# Design review: a helical minibinder for a DUF3788 family protein

The starting design was a 71-residue minibinder that lay with its first and third helices against a DUF3788 family protein from Bacteroidia.

Target sequence: MSKGFFTNKNSKPTDVEIIDIVGKTKDNLELLFRYLTDELRLKGELKFYGINYGWALRFNKSGKSVVSIYPHKDCLTVQIILNKSQTDFALSSGFDSKIVQTIKNTEPIHEGKWVYLTVDERTEISAIKKLVDIRIKIK

Starting binder: SLDLMFNYFAHQTAELEDRGGSPAEAARLLAEFERFVREYGSQIEPRQLELQSRFVRSEIRRVLAKLRAAQ

Co-folded model of the target and the binder:
């Protein structure tokens, strides 16, 4: 199963299509999007990442990826890269066991751990915001 | 996983484009990608290899051309 719902390179999704697909998760998507754009002053751009990933809302800072958000049916796949220091900090930050286990079970490549988290309407979005903060602030 | 490597190269390409890297950096990324395909491609299902390689290669080449034109 692909990371995102929109897997056609030639069919970039509209905002309406994204909202319709994420369904129950739209409030969490909006909270995360506003945090990234209004608080962190990042600009989102839809980017296609291949047939097994699809279109994602990509946010970067100073040319580095901060977070990629893949809309899916009633959820999001949120991708964050954590280097060694950021991983260590995250594991000592009191995240719930599901997030901790996902981080621990992720094998690192080159830049660090490419962590993929499923976010739905029940997810405490503050946990996702905290991971984004770690990505930006911890060296 | 070998599938994650395609995503890795796609992300590296996007980062070069965002920061306006050099054509030399994009050329090196293309060479790295082609080496990955040469060394590990036989371990990937042929249709997936074809589709994912075509996409990533096309993106790196597009960014390389864009960076050269900006010089």
């Amino acid at each position: 199963m692909s990371k995102g719902f929109f897997t056609n390179k030639n069919s970039k999704p509209t905002d309406v299509e994204i909202i319709d697909i994420v369904g129950k998760t739209k409030d969490n998507l909006e909270l995360l999007f506003r945090y990234l754009t209004d608080e962190l002053r990042l600009k989102g751009e839809l980017k296609f990442y291949g047939i097994n990933y699809g279109w994602a809302l990509r946010f970067n800072k100073s040319g580095k990826s901060v977070v990629s958000i893949y809309p899916h049916k009633d959820c999001l796949t949120v991708q964050i890269i954590l280097n060694k220091s950021q991983t260590d900090f995250a594991l000592s930050s009191g995240f719930d066991s599901k997030i901790v286990q996902t981080i621990k079970n992720t094998e690192p490549i080159h830049e660090g751990k490419w962590v993929y988290l499923t976010v739905d309407e029940r997810t405490e979005i503050s946990a996702i915001k905290k991971l984004v903060d770690i990505r930006i602030k911890i060296k | 996983s070998l599938d994650l490597m395609f995503n890795y190269f796609a992300h590296q390409t996007a980062e070069l484009e965002d920061r306006g890297g050099s054509p030399a950096e994009a050329a090196r990324l293309l060479a790295e990608f082609e080496r990955f395909v040469r060394e590990y491609g036989s371990q990937i299902e042929p249709r997936q290899l074809e589709l994912q390689s075509r996409f990533v290669r096309s993106e790196i080449r597009r960014v390389l051309a864009k960076l050269r034109a900006a010089q």

Helix 1 ran from the target's Asn52 and Tyr53, past Trp114 and Tyr116, to a polar patch around Arg58 and Asn60. Helix 3 rested along target residues 48 to 52, mostly loop.

All structures and outcomes here were computed, and no affinity was measured. Each variant was built on the incumbent, the best design so far, and its swaps were kept only if it did better.

## R19K

Binder Arg19, on helix 1, only grazed the target's Gly63. With R19K, the target was predicted to be held about equally tightly. Lysine kept the charge and the marginal contact, which probably explained the tie, although binder Ala14 came away from the target's Arg58.

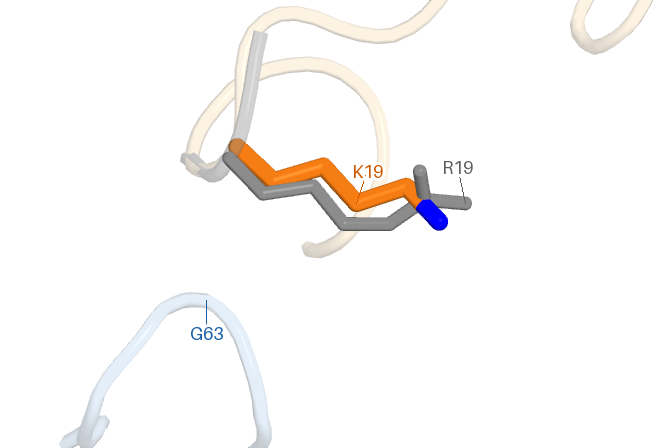
R19K beside target Gly63, with the old side chain in gray, the new one in orange and target residues in blue. Each close-up shows one of several predicted models, with close polar atoms joined by dashes; some don't hold up in repeat predictions, and the text doesn't count them.

## F55S

Binder Phe55, on helix 3, nestled against the target's Lys9, Phe48, Tyr49 and Gly50. Our calculations indicated that F55S disfavored complex formation. Serine could not be placed reliably, but so small a polar group presumably left uncovered the surface that the ring had buried.

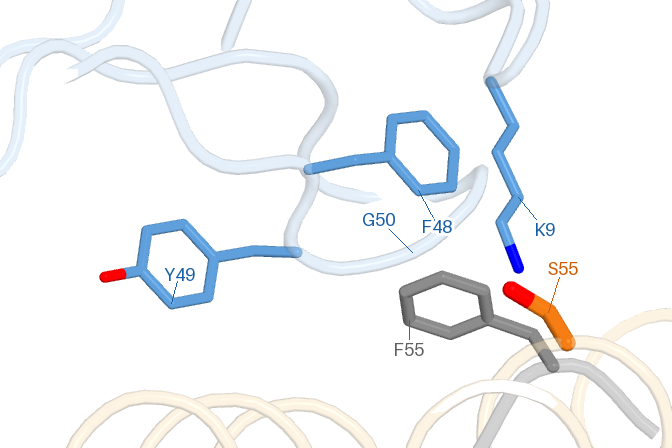
F55S with target Lys9, Phe48, Tyr49 and Gly50.

## Q48F + F55Y

On helix 3, binder Gln48 hydrogen-bonded to the target's Asn52, and Phe55 covered the patch around target Phe48. The variant behaved in the models as a compromised binder. The phenylalanine at 48 leaned on target Ile51 and Asn52 without the hydrogen bond. Tyr55 bonded to the target's Phe48 backbone but lost Tyr49, and binder Gln52 gained contacts along the loop. The additions apparently did not repay the losses, though neither swap was isolated.

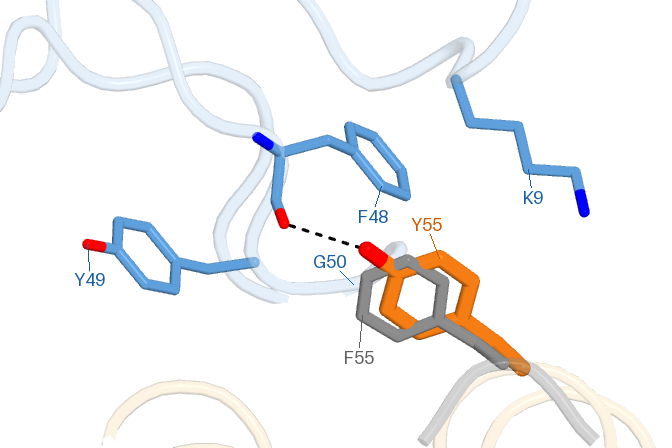
F55Y with target Lys9, Phe48, Tyr49 and Gly50.

## L51Y + Q52R

Binder Leu51 rested on the target's Ile51, while neighboring Gln52 skimmed target Ile51 and Asn52. With this pair, a weaker hold was expected. Tyrosine kept the Ile51 contact and arginine remained peripheral. The hydrogen bonds from binder Asp3 to target Tyr53 and binder Gln48 to target Asn52 disappeared, while helix 1 gained contacts farther along, so the bulkier residues may have shifted the fit.

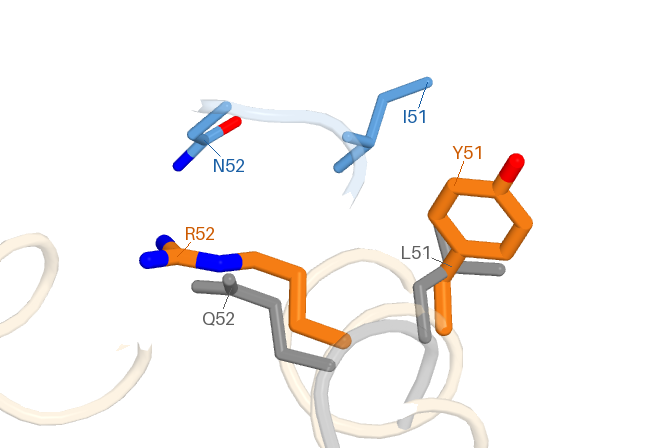
L51Y + Q52R with target Ile51 and Asn52.

## D3I

Binder Asp3, near the start of helix 1, hydrogen-bonded to the target's Asn52 and Tyr53. The calculations indicated that D3I worked against complex formation. Isoleucine merely brushed Asn52, and a branched hydrocarbon was probably a poor match for these polar groups.

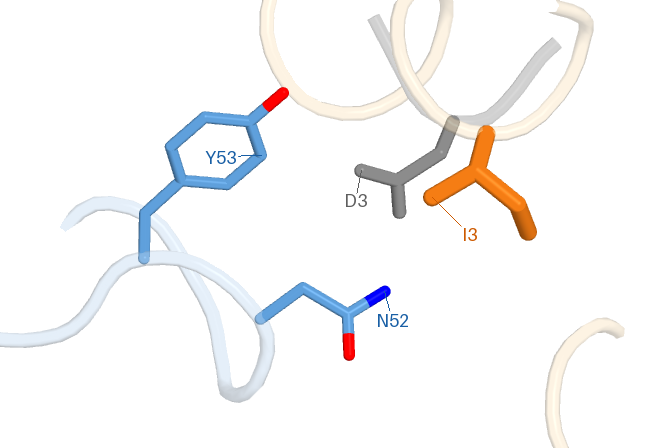
D3I with target Asn52 and Tyr53.

## Q48R

This swap replaced binder Gln48, a hydrogen-bond partner of the target's Asn52. Q48R was modelled as a poorer binder. Arginine hardly reached Asn52, and binder Asp3 lost its bond to target Tyr53. The shorter, neutral amide seemed better suited to this loop.

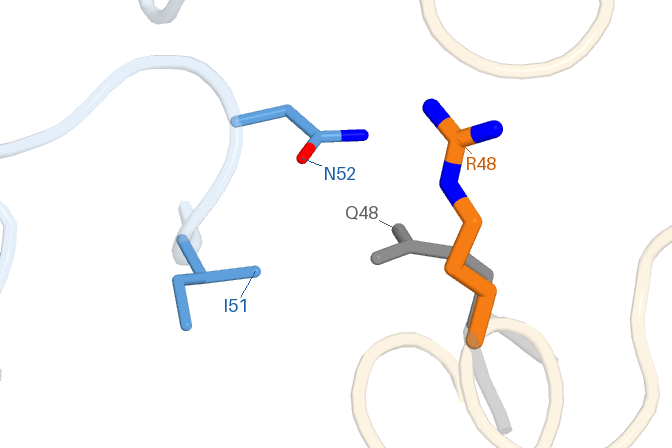
Q48R with target Ile51 and Asn52.

## F55I

Isoleucine replaced the binder's Phe55 ring, which spanned target Lys9 and Phe48 through Gly50. The target was predicted to be held more weakly. Of those partners only Phe48 remained, and hydrogen bonds from binder Asp3 and Gln48 dropped out. Hydrophobicity alone appeared insufficient without the ring's broad, flat face.

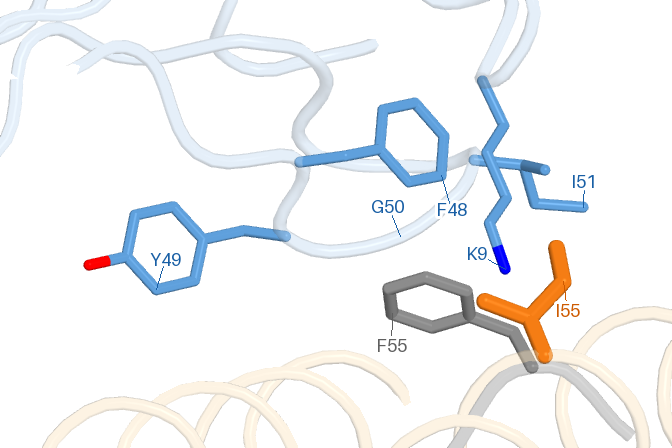
F55I with target Lys9, Phe48, Tyr49, Gly50 and Ile51.

## D18Q

Binder Asp18, on helix 1, formed a salt bridge with the target's Arg58 and a hydrogen bond with Asn60, but lay near the like-charged Glu45. D18Q was computed to be roughly neutral toward complex formation. Glutamine kept the Asn60 bond and gave up both the attraction and the repulsion, which may have cancelled.

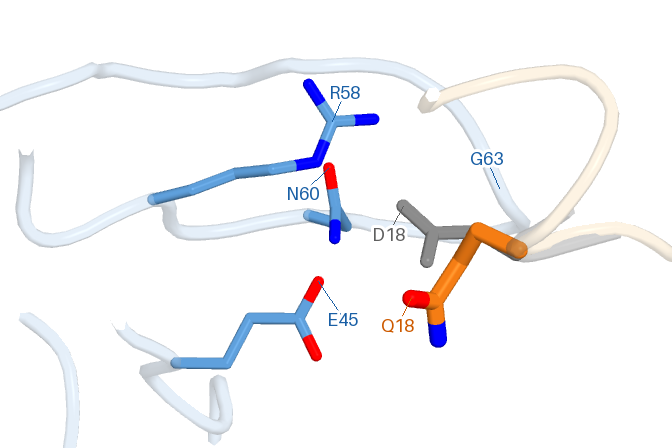
D18Q with target Glu45, Arg58, Asn60 and Gly63.

## D3T + F55Q

These swaps replaced binder Asp3, bonded to target Asn52 and Tyr53, and binder Phe55, seated by target Phe48. The variant behaved in the predictions as a severely compromised binder. Neither new residue had a trustworthy position. Disturbing both helices' footholds at once was a plausible cause, but the cost could not be divided between them.

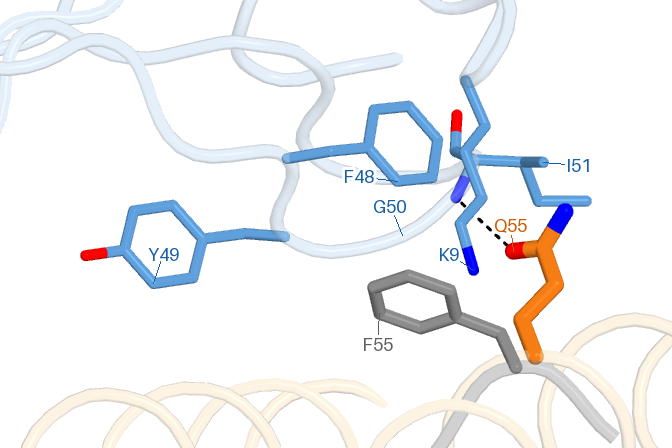
F55Q with target Lys9, Phe48, Tyr49, Gly50 and Ile51.

## D3Q + D18H

Binder Asp3 engaged the target's Asn52 and Tyr53, and Asp18 engaged its Arg58 and Asn60. With both swapped, the predicted grip loosened. Gln3 still bonded to Asn52 but only leaned on Tyr53. His18 touched Asn60 and Gly63 with no salt bridge or hydrogen bond. The lost polar links may have outweighed a new bond from binder His11 to target Arg58.

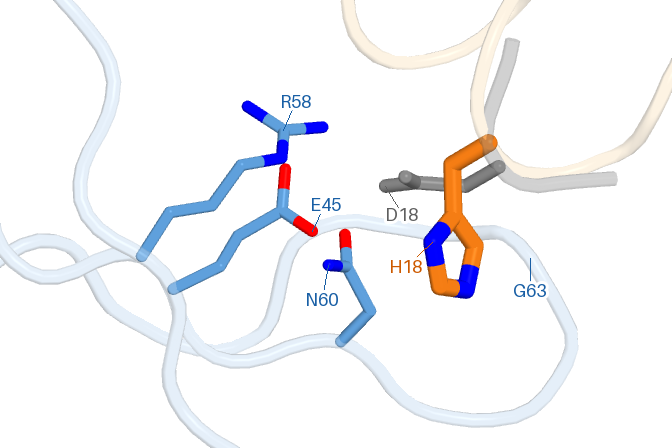
D18H with target Glu45, Arg58, Asn60 and Gly63.

## D18N + E59R

Binder Asp18 paired with the target's Arg58, while Glu59, on helix 3, lay just within reach of target Lys47. Our calculations indicated that the swaps strongly disfavored complex formation. The model was too uncertain to show new contacts. Since glutamine had been tolerated at 18, one suspect was repulsion between Arg59 and the target's Lys47, but that swap was never tested alone.

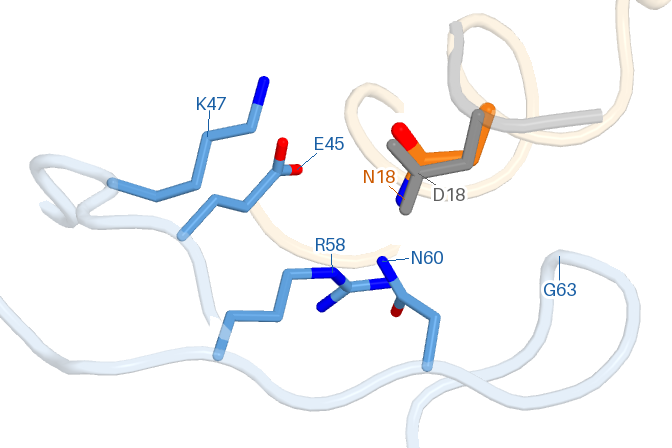
D18N with target Glu45, Lys47, Arg58, Asn60 and Gly63.

## E15L + F55T

Binder Glu15, on helix 1, touched the target's Lys64 and bonded to the Ser65 backbone, close to the like-charged Glu111; Phe55 covered the target's Phe48 patch. This variant was predicted to be an inferior binder, with neither replacement reliably located. Losing the ring could have sufficed, so the result said little about leucine at 15.

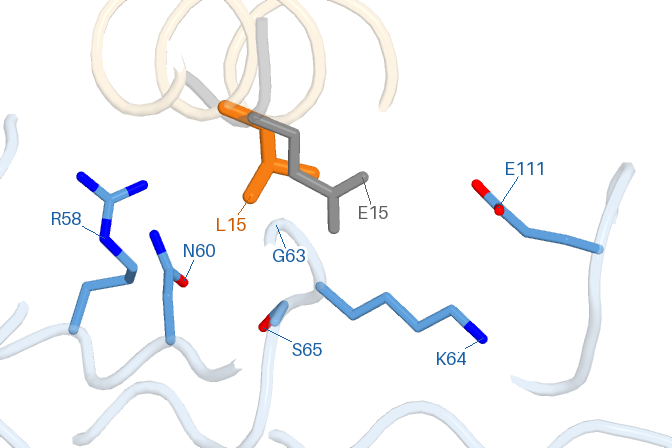
E15L with target Arg58, Asn60, Lys64, Ser65 and Glu111.

## Y8K

Binder Tyr8, on helix 1, lay against the target's Ile109, His110 and Trp114. With Y8K, the expected hold was about the same. Lysine met the same residues, suggesting that its long aliphatic stem could stand in for the ring.

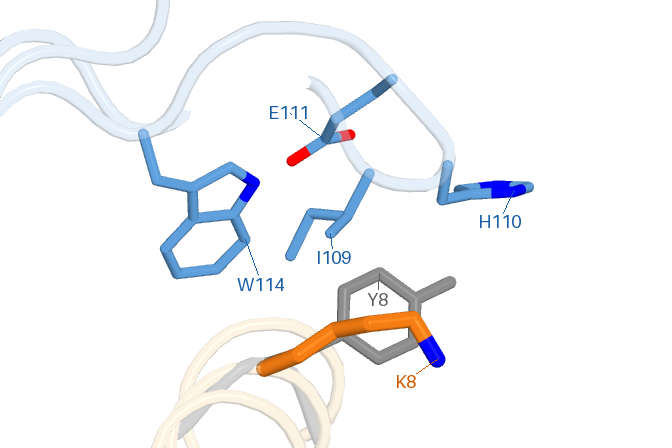
Y8K with target Ile109, His110, Glu111 and Trp114.

## N7V

Binder Asn7, on helix 1, touched the target's Tyr53 and hydrogen-bonded to Tyr116. The calculations indicated that N7V favored complex formation, and it became the incumbent. Valine gave up that bond but met both Tyr53 and Trp114. A compact nonpolar group probably suited these aromatic surroundings better than an amide, even though binder Asp3 lost its bond to target Tyr53 and binder His11 left target Tyr49.

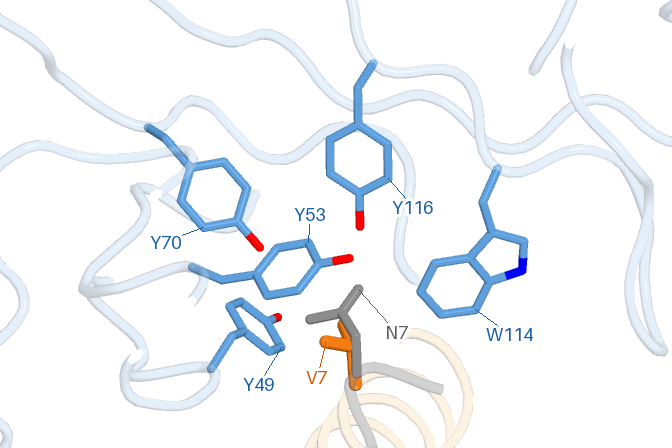
N7V with target Tyr49, Tyr53, Tyr70, Trp114 and Tyr116.

## A14I

In the new incumbent, binder Ala14, on helix 1, scarcely reached the target's Lys47 and Arg58. A14I behaved in the models as an improved binder and was carried forward. Isoleucine settled against Lys47, Tyr49 and Arg58, likely filling space between the ring and the aliphatic stems of the charged residues. The gain came despite losing binder Glu17's salt bridge to target Lys47 and binder Phe55's contact with target Tyr49.

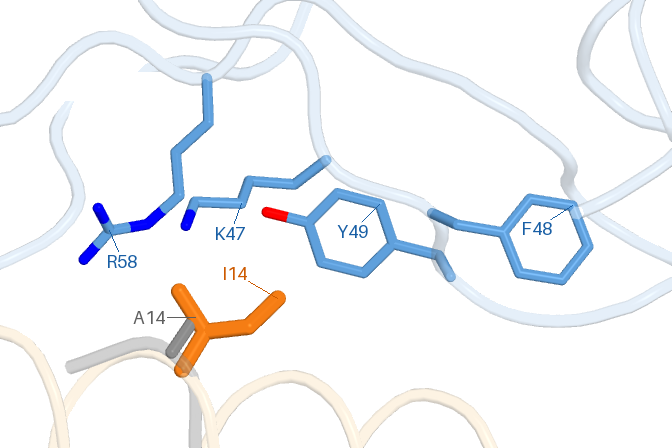
A14I with target Lys47, Phe48, Tyr49 and Arg58.

## D18E

Binder Asp18 now bridged to the target's Arg58 and touched Gly63. With D18E, the target was predicted to be held about as tightly. Glutamate kept the bridge and bonded to Asn60, but approached the target's Glu45. That repulsion may have offset the gains, which included new links from binder His11 and Glu15 to Arg58.

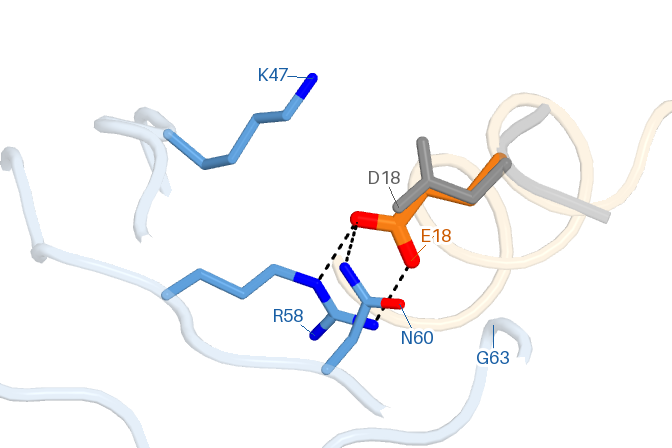
D18E with target Lys47, Arg58, Asn60 and Gly63.

## D3N + L51Y

Binder Asp3 lay against and bonded to the target's Asn52, and Leu51 met target Ile51. The pair was computed to disfavor complex formation. Asn3 kept the bond with less close contact, and Tyr51 still met Ile51, although binder Gln52 no longer did. These small changes did not clearly explain the result.

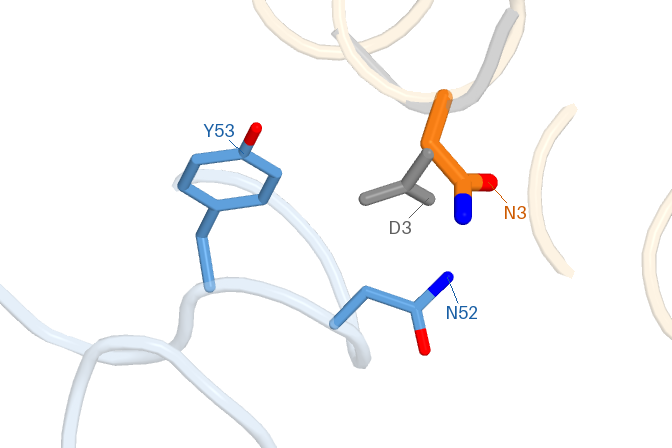
D3N with target Asn52 and Tyr53.

## L4I

Binder Leu4, on helix 1, sat against the target's Ile109, Trp114 and Tyr116. L4I was modelled as roughly equivalent to the incumbent. Isoleucine retained only Tyr116, while binder Glu15 picked up target Lys64. The contacts left it unclear why the reduced coverage cost so little.

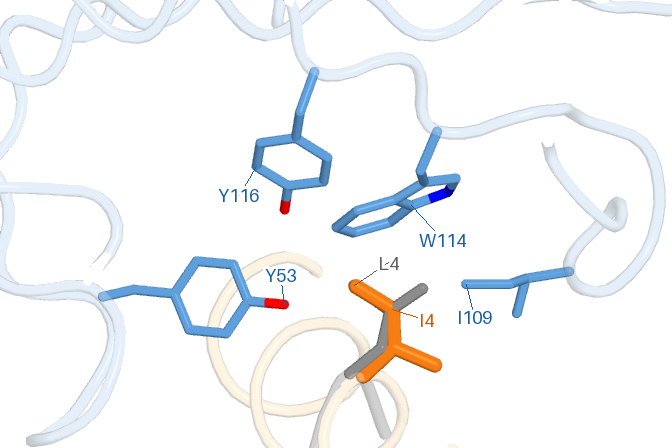
L4I with target Tyr53, Ile109, Trp114 and Tyr116.

## D18Y + Q52N

Binder Asp18 engaged the target's Arg58 and Gly63, and binder Gln52 rested on target Ile51. With these swaps, a tighter hold was predicted, and both were kept. Tyr18 gave up the salt bridge but hydrogen-bonded to Glu45 and Asn60 while lying against Asn60 and Gly63, making a partner of an acid that could repel a carboxylate. The binder's new Asn52 touched target Gly50 and bonded to the target's Ile51 backbone and Asn52. Either swap, or both, could have supplied the gain.

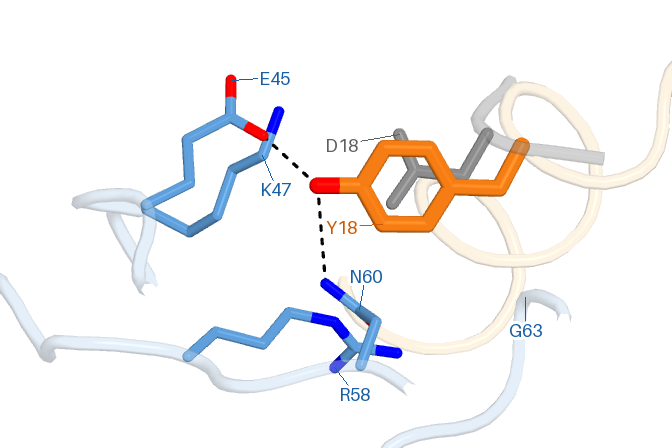
D18Y with target Glu45, Lys47, Arg58, Asn60 and Gly63.

## The best design and what the target wants

The best design carried N7V + A14I + D18Y + Q52N. It was predicted to bind far better than the start, with a confidently modelled interface.

Final binder: SLDLMFVYFAHQTIELEYRGGSPAEAARLLAEFERFVREYGSQIEPRQLELNSRFVRSEIRRVLAKLRAAQ

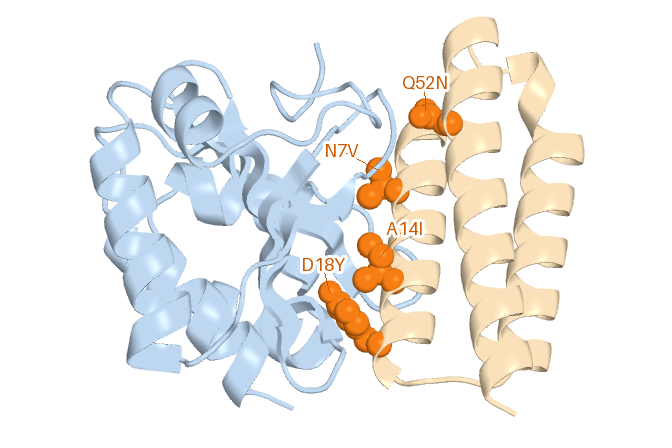
The final complex, with the target in pale blue, the binder in pale orange and side chains that differ from the start as orange spheres.

The predictions favored nonpolar side chains along helix 1: valine at binder position 7, among target Tyr49, Tyr53 and Trp114, and isoleucine at 14, against target Lys47, Tyr49 and Arg58. Each helped as a single swap. Position 4 accepted leucine or isoleucine, and position 8 tyrosine or lysine. On helix 3, they favored phenylalanine at 55 over the target's Phe48 patch; serine and isoleucine each fell short, as did every pair that replaced it.

Around that core, the predictions favored polar partners. Binder His11 and Glu15 both engaged target Arg58 in the final model. Position 18 did not need a negative charge, and the best combination put tyrosine there, toward target Glu45 and Asn60, with asparagine at 52 bonding to the target's loop. Asp3 and Gln48 were worth retaining beside target Asn52, although neither kept its hydrogen bonds in the final model.

The swaps to avoid, on these predictions, were those removing the ring at 55, isoleucine at 3 and arginine at 48. Tyrosine at 51 and arginine at 59 also warranted caution, though they were seen only alongside other swaps.